# Substitutions in a minibinder against a BFN domain-containing protein

The target is a BFN domain-containing protein from Bacillota.

Target sequence: MVKMKVKVVGIDQNSMMPVVVITDAEEKGFIPILIGPAEAQAISIQMEGMKPPRPITHDLLKTMLDTLNTKVDRVVISDLKDETYFAKIYVKSRDGEMEVDARPSDAIALALRSDSPIYISEEVAAKALIANKPIDDDEMEAFRKFLEGLTPDDFERNLKG

Starting minibinder: MRLFRDVLLEMIREGELDAAADFAISILQVGSPDGAVEQIASALRELEKPDREEALRVFKRGYAEHGIYHELIYRRFKRRVQ

Predicted complex (target, then binder):
């Protein structure tokens, strides 16, 4: 398990798609995860210390767990399949530990409200944190296809840069 | 919510140049190359020239270490800040 923190909830100006970026304590790796607007807002509200006039869905979720005497122990981003991240919320009650399947966005929003640690599995870290990897044949083929998509004007601009 | 260009600029101004390069590389995974290039260039343009040139040297090294595709991306945003 690798312990993570939320670096930022950001947005790409062109696509307007919200993204949560998580990182390790030393900020040596960054994992961007596409999320929905409501979930992005929930995470952003908590990170910025804002207090809405009424509880939002994720505040209510935390309150319901509190009412049932159930603590969020940790959240884990546990799998990456077909470019989709999966998460688990581990909760503790008097009856023991249970796990709940969740979207990473919801798991993170809840963890921030609970001051609970966020982890990724080492398998997910290896799949997602591909830094300094050597160029392989598949990457060379992708690069060649990229070059085939360039126009003559694109080549001139790139060569003159 | 924050624009990625603003996050990059903050990281650079705090002296976290290697981390900023890694962050910039990571956002390519979820956005278009054109969008990423413009956001990086936009952040670099707000720096004073000595700081911008230092950031470019660190970014050049970081992007080159990720391979030829990333080296081409570096050349695209460098061209836009000159």
């Amino acid at each position: 398990m690798v312990k993570m923190k939320v670096k930022v909830v950001g947005i790409d100006q062109n696509s307007m798609m919200p993204v949560v970026v998580i990182t390790d304590a030393e900020e040596k790796g960054f994992i961007p995860i596409l999320i929905g607007p409501a979930e992005a807002q929930a995470i952003s509200i908590q990170m910025e210390g804002m207090k809405p006039p009424r509880p939002i869905t994720h505040d209510l979720l935390k309150t319901m767990l509190d009412t049932l005497n159930t603590k969020v122990d940790r959240v884990v981003i546990s799998d990456l399949k077909d470019e989709t991240y999966f998460a688990k919320i581990y909760v503790k009650s008097r009856d023991g530990e249970m796990e709940v399947d969740a979207r990473p966005s919801d798991a993170i929003a809840l963890a921030l409200r609970s001051d609970s640690p966020i982890y990724i599995s080492e398998e997910v870290a290896a799949k997602a944190l591909i830094a300094n990897k050597p160029i392989d044949d598949d990457e060379m083929e992708a690069f060649r296809k990229f070059l085939e998509g360039l126009t003559p004007d694109d080549f001139e601009r790139n060569l003159k840069g | 919510m924050r624009l990625f260009r603003d996050v990059l600029l903050e990281m650079i101004r705090e002296g976290e140049l290697d981390a900023a390069a890694d962050f910039a590389i990571s956002i390519l995974q979820v956005g278009s190359p054109d969008g990423a290039v413009e956001q990086i260039a936009s952040a670099l343009r707000e720096l004073e020239k000595p700081d911008r040139e230092e950031a470019l040297r660190v970014f050049k090294r970081g992007y080159a270490e990720h391979g030829i595709y990333h080296e081409l991306i570096y050349r695209r945003f460098k061209r836009r800040v000159q």

All structures and changes in binding described here come from prediction, not from measurement.

Round 1. E65→R, in binder helix 4, performs about as well in silico as the starting design, which remains the reference (the best design so far). Neither side chain holds a steady contact with the target, which may be why the charge reversal matters little, although the binder settles somewhat differently.

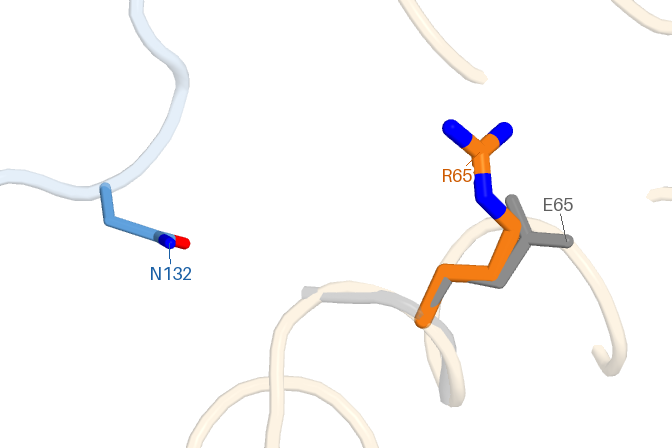
E65→R near target N132, with the old side chain gray, the new one orange and target residues blue. Here and below, any dashes link polar atoms that lie close in one sampled model; the text counts only contacts that most of the models share.

Round 2. G67→M, in the loop after binder helix 4, gives a far poorer predicted binder. The glycine only grazes target I135, and the variant cannot be placed reliably on the target. The loop may need the small size or backbone freedom of glycine.

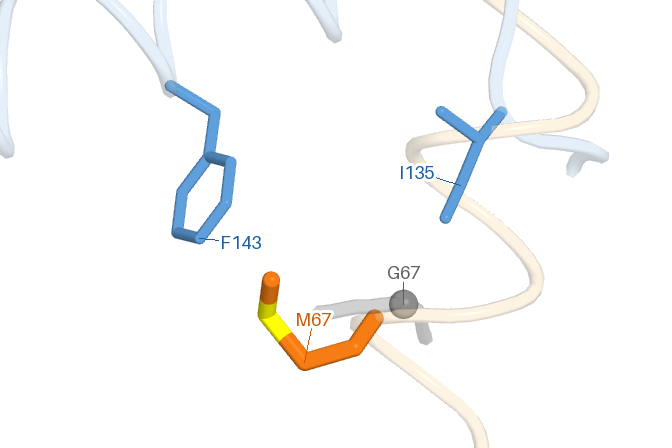
G67→M, overlaid on the reference pose, with target I135 and F143.

Round 3. With M11→Q in helix 1, the binder underperforms in silico. Methionine lies against target K7, whereas the glutamine variant has no dependable binding mode. A polar amide is plausibly a worse partner for the hydrocarbon stem of that lysine.

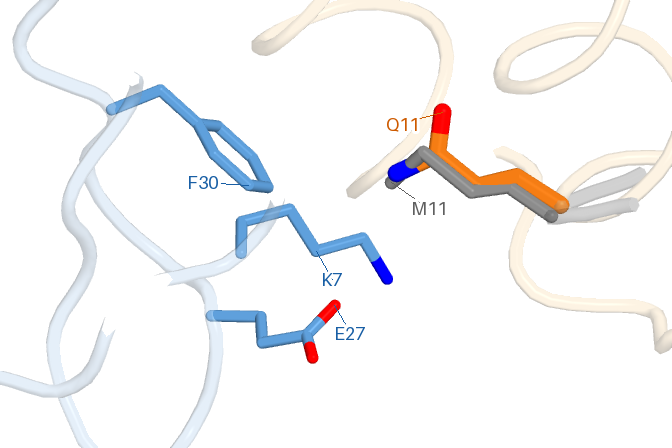
M11→Q with target K7, E27 and F30.

Round 4. G31→S, in the loop after binder helix 2, outperforms the reference in silico and is carried forward. Glycine makes no lasting contact, but serine hydrogen-bonds to target D12, and binder Q39 gains a hydrogen bond to the backbone of target Q13. A small hydroxyl appears well suited to this carboxylate.

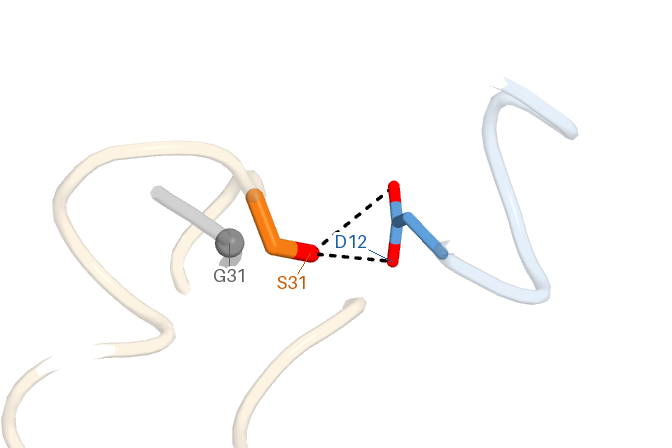
G31→S beside target D12.

Round 5. I25→Q, in binder helix 2, yields a poorer predicted binder. Isoleucine brushes target N132, and glutamine loses even that. So marginal a contact does not readily explain the decline.

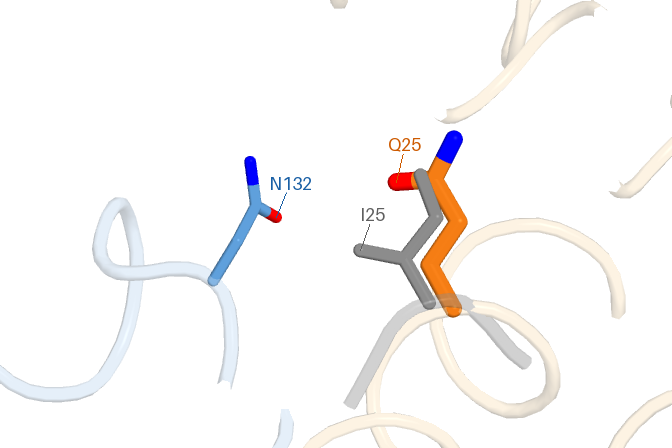
I25→Q near target N132.

Round 6. Together, L3→A near the binder's N-terminus, A19→M in helix 2 and H66→R in helix 4 underperform in silico. Position 3 still meets target Q13, and M19 adds target E27 to the existing contact with target F30. H66 rests against target N132 and hydrogen-bonds to its backbone, whereas R66 does neither, and the binder moves. No single substitution can be blamed.

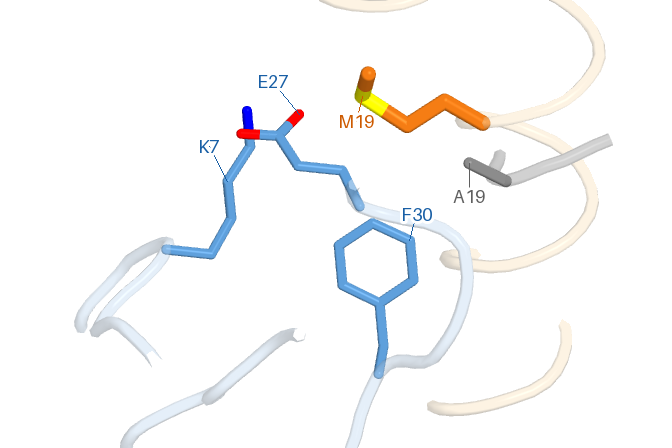
A19→M with target K7, E27 and F30.

Round 7. The helix 2 variant Q29→E is a much poorer predicted binder. Glutamine sits against target P32 and hydrogen-bonds to target N132; with glutamate, the binder's placement becomes uncertain. The two side chains are similar in shape, so the added charge or the lost hydrogen-bond donor is the likely cause.

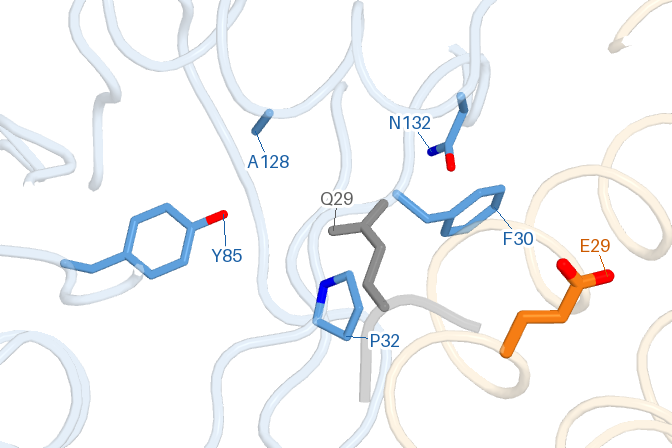
Q29→E, overlaid on the reference pose, with target F30, P32, Y85, A128 and N132.

Round 8. I68→L, in binder helix 5, leaves predicted binding essentially unchanged and is not kept. The side chain trades target F143 for target M140, and one hydrophobic contact seems to stand in for the other.

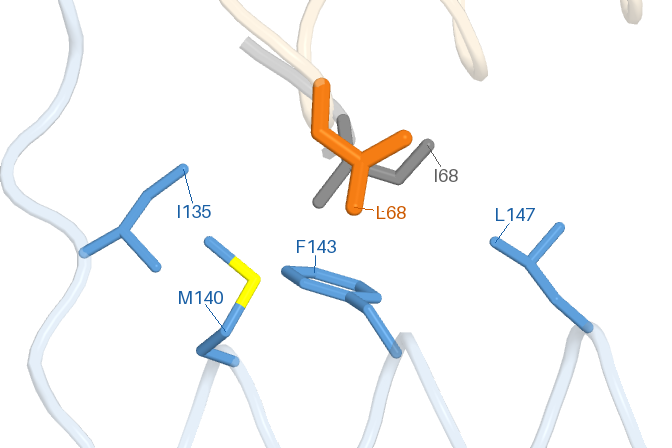
I68→L among target I135, M140, F143 and L147.

Round 9. D22→E, in binder helix 2, produces a far better predicted binder, which becomes the reference. Both residues lean on target F30, so the contacts alone do not account for the gain. Glutamate favors a helix more than aspartate does and may steady this segment against the aromatic ring.

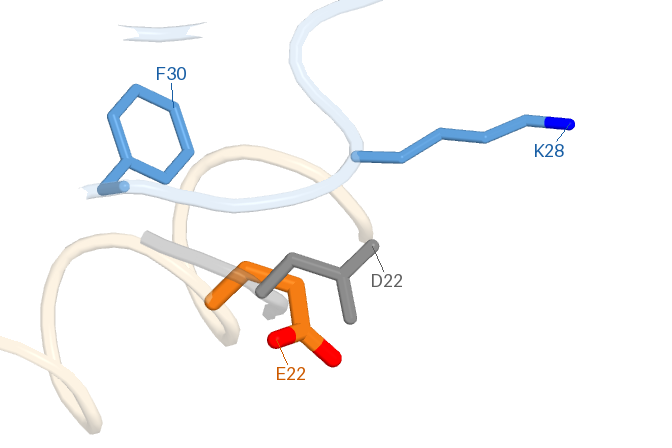
D22→E with target K28 and F30.

Round 10. Q29→K, in binder helix 2, underperforms the reference in silico. Lysine keeps the contact with target P32 and adds a hydrogen bond to the backbone of target A128, but binder Q39 loses its bond to the backbone of target Q13. Taken with round 7, this suggests that the site prefers a neutral amide to either charge.

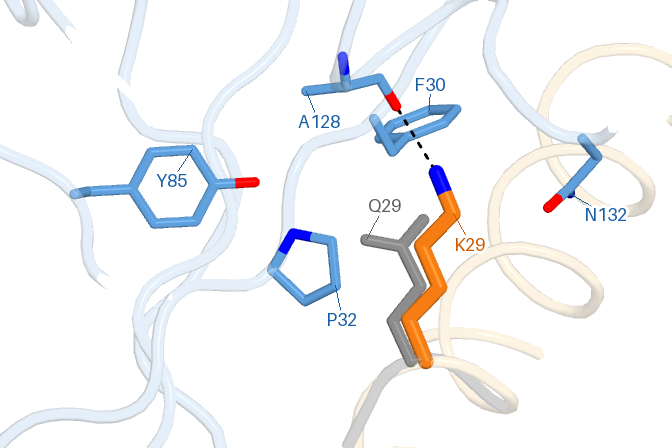
Q29→K with target F30, P32, Y85, A128 and N132.

Round 11. Combining R5→K in helix 1, H66→R in helix 4 and I68→P in helix 5 gives a better predicted binder, and all three are carried forward. Position 5 remains at the edge of target Q13, while R66 skims target L129 as well as N132, which the histidine also brushes. P68 keeps target F143 but gives up M140, and binder S32 gains a hydrogen bond to target N14. Proline is often well accommodated at the start of a helix, as here, but the credit cannot be divided. H66→R also appears in the poorer variant of round 6, so its own effect is unresolved.

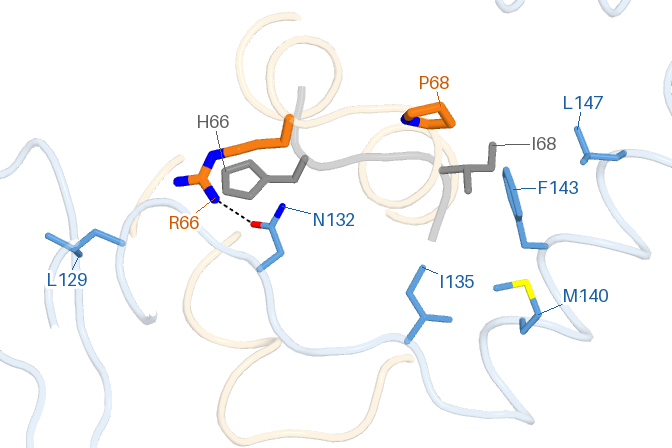
I68→P and H66→R with target L129, N132, I135, M140, F143 and L147.

Round 12. A binder carrying L3→G in the N-terminal loop, with A19→Q and E22→G in helix 2, underperforms by a wide margin in silico. G3 loses target Q13 and only grazes I11, Q19 turns from target F30 to E27, and G22 scarcely reaches F30. Binder R2 also loses its backbone hydrogen bond to target V9 and its contact with V8, and binder F4 parts from target G10. The glycines may loosen both the N-terminal segment and the helix, though neither is tested alone.

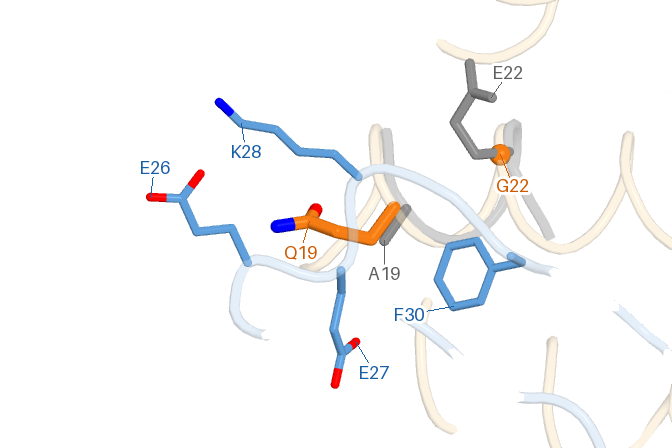
A19→Q and E22→G with target E26, E27, K28 and F30.

Round 13. S31→Q, in the loop after helix 2, makes a far poorer predicted binder. Glutamine still hydrogen-bonds to target D12 and now presses against it as well. However, binder V7 loses target V8, binder S26 loses target P32, and the bond from binder S32 to target N14 disappears. The longer side chain probably needs more room than the site allows, displacing other contacts.

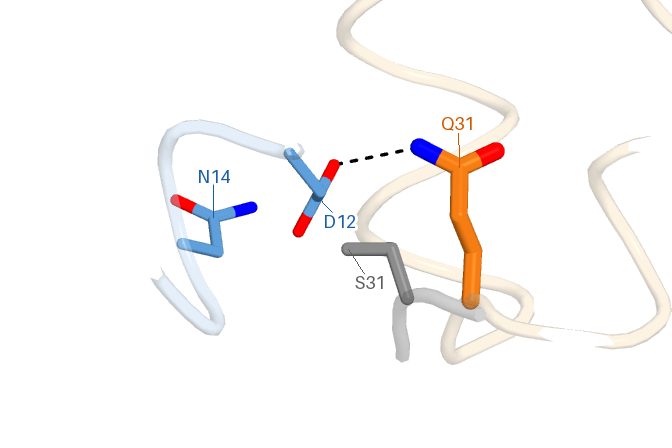
S31→Q with target D12 and N14.

Round 14. V30→L in helix 2, Q39→N in helix 3 and E71→D in helix 5 jointly give a much poorer predicted binder. L30 retains target V19 and P32 but loses L34. The shorter N39 still bonds to target D12 but no longer reaches Q13, and position 71 has no stable target contact in either form. The binder repositions, gaining a bond from its G35 backbone to target N14 while losing the S32 bond to that residue and the Q29 contact with target P32. Side-chain fit at 30 or 39 may matter, but the effects cannot be separated.

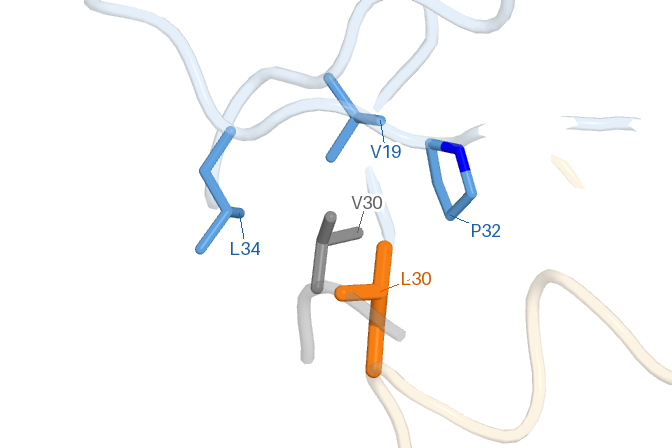
V30→L with target V19, P32 and L34.

Round 15. With F23→Y in helix 2, and P68→V and E71→L in helix 5, the binder falls far behind the reference in silico. In the reference, F23 nestles among target V8, V21 and F30, P68 meets target F143, and E71 has no steady target partner. The variant yields no trustworthy complex, so its contacts are unknown. Burying a tyrosine hydroxyl in that nonpolar patch is one plausible cost, but it is not isolated.

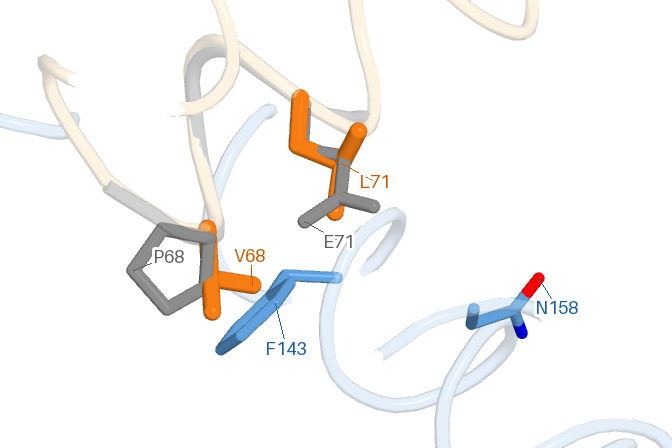
P68→V and E71→L, overlaid on the reference pose, with target F143 and N158.

Round 16. The binder loop substitutions R2→N and S31→Y, together with H70→S in helix 5, underperform severely in silico. R2 contacts target V8 and pairs its backbone with target V9 and I11, whereas N2 merely brushes target D12 and Q13. Y31 lies against target D12 and S15 without the serine's hydrogen bond, and S70 loses the histidine's contact with target N132. The binder's N-terminus slides along the target, its L3 moving from target Q13 to V8. Bulk at 31 could contribute, consistent with round 13, as could the lost backbone pairing.

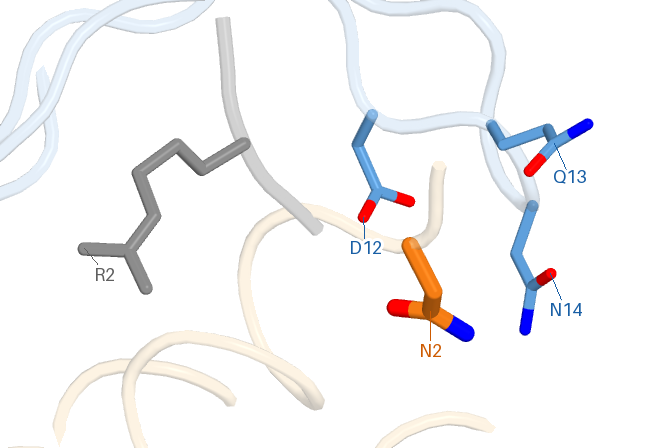
R2→N, with the reference binder overlaid on the new pose, beside target D12, Q13 and N14.

Round 17. E22→A, in binder helix 2, outperforms the reference in silico and is kept. Alanine preserves the contact with target F30, and binder Y69 loses target I135, so no new contact explains the gain. A negative charge at 22 is evidently unnecessary. Helix propensity would fit the whole series: alanine leads glutamate, glutamate leads aspartate, and glycine, a poor helix former, occurs in a much poorer combination.

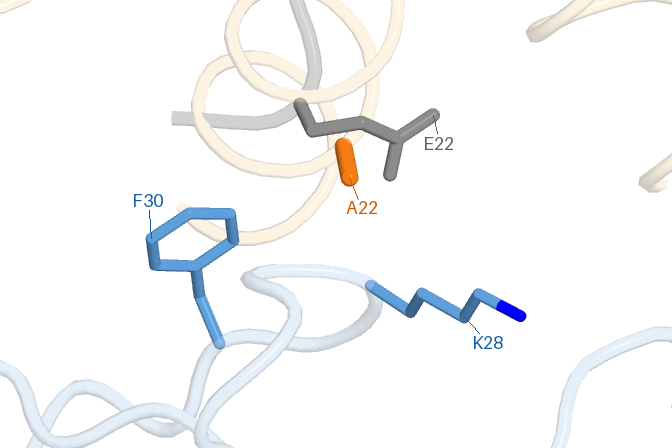
E22→A with target K28 and F30.

The round 17 variant is the best design overall. It carries R5→K, D22→A, G31→S, H66→R and I68→P, has a confidently modelled interface, and is a far better predicted binder than the start.

Final minibinder: MRLFKDVLLEMIREGELDAAAAFAISILQVSSPDGAVEQIASALRELEKPDREEALRVFKRGYAERGPYHELIYRRFKRRVQ

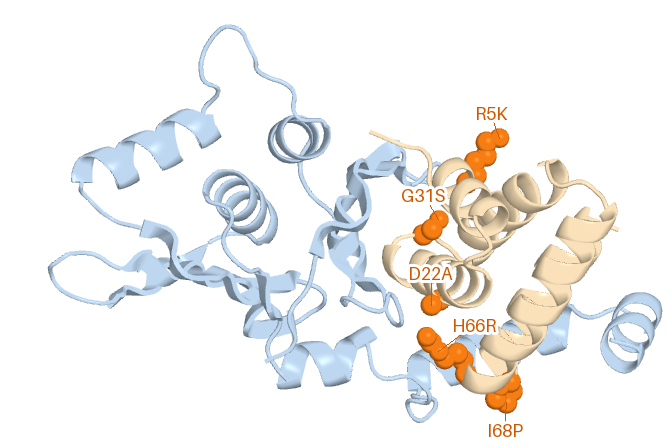
The final complex, with the target pale blue, the binder pale orange and side chains that differ from the start as orange spheres.

The predictions favor a binder that pairs its backbone at position 2 with target V9 and I11 and covers the target's strands with nonpolar side chains. Binder F4, V7, M11, F23 and V30 provide that cover over target K7, V8, V19, V21, F30, P32 and L34. Position 22, against target F30, does best with a helix-favoring residue, alanine above the others tried. Binder P68, Y69 and L72 form a second hydrophobic patch on target F143, with some latitude at 68.

At the polar edge, the predictions favor a small hydrogen-bond donor at binder 31 for target D12, supported by binder S32 and Q39 reaching target N14, D12 and Q13. They disfavor either charge in place of binder Q29, glutamine at 11 or 25, a large side chain at 31 and methionine in place of G67. Glycine at 3 or 22, and substitutions at 2, 23, 30 and 39, also warrant caution, although that evidence comes only from combined changes.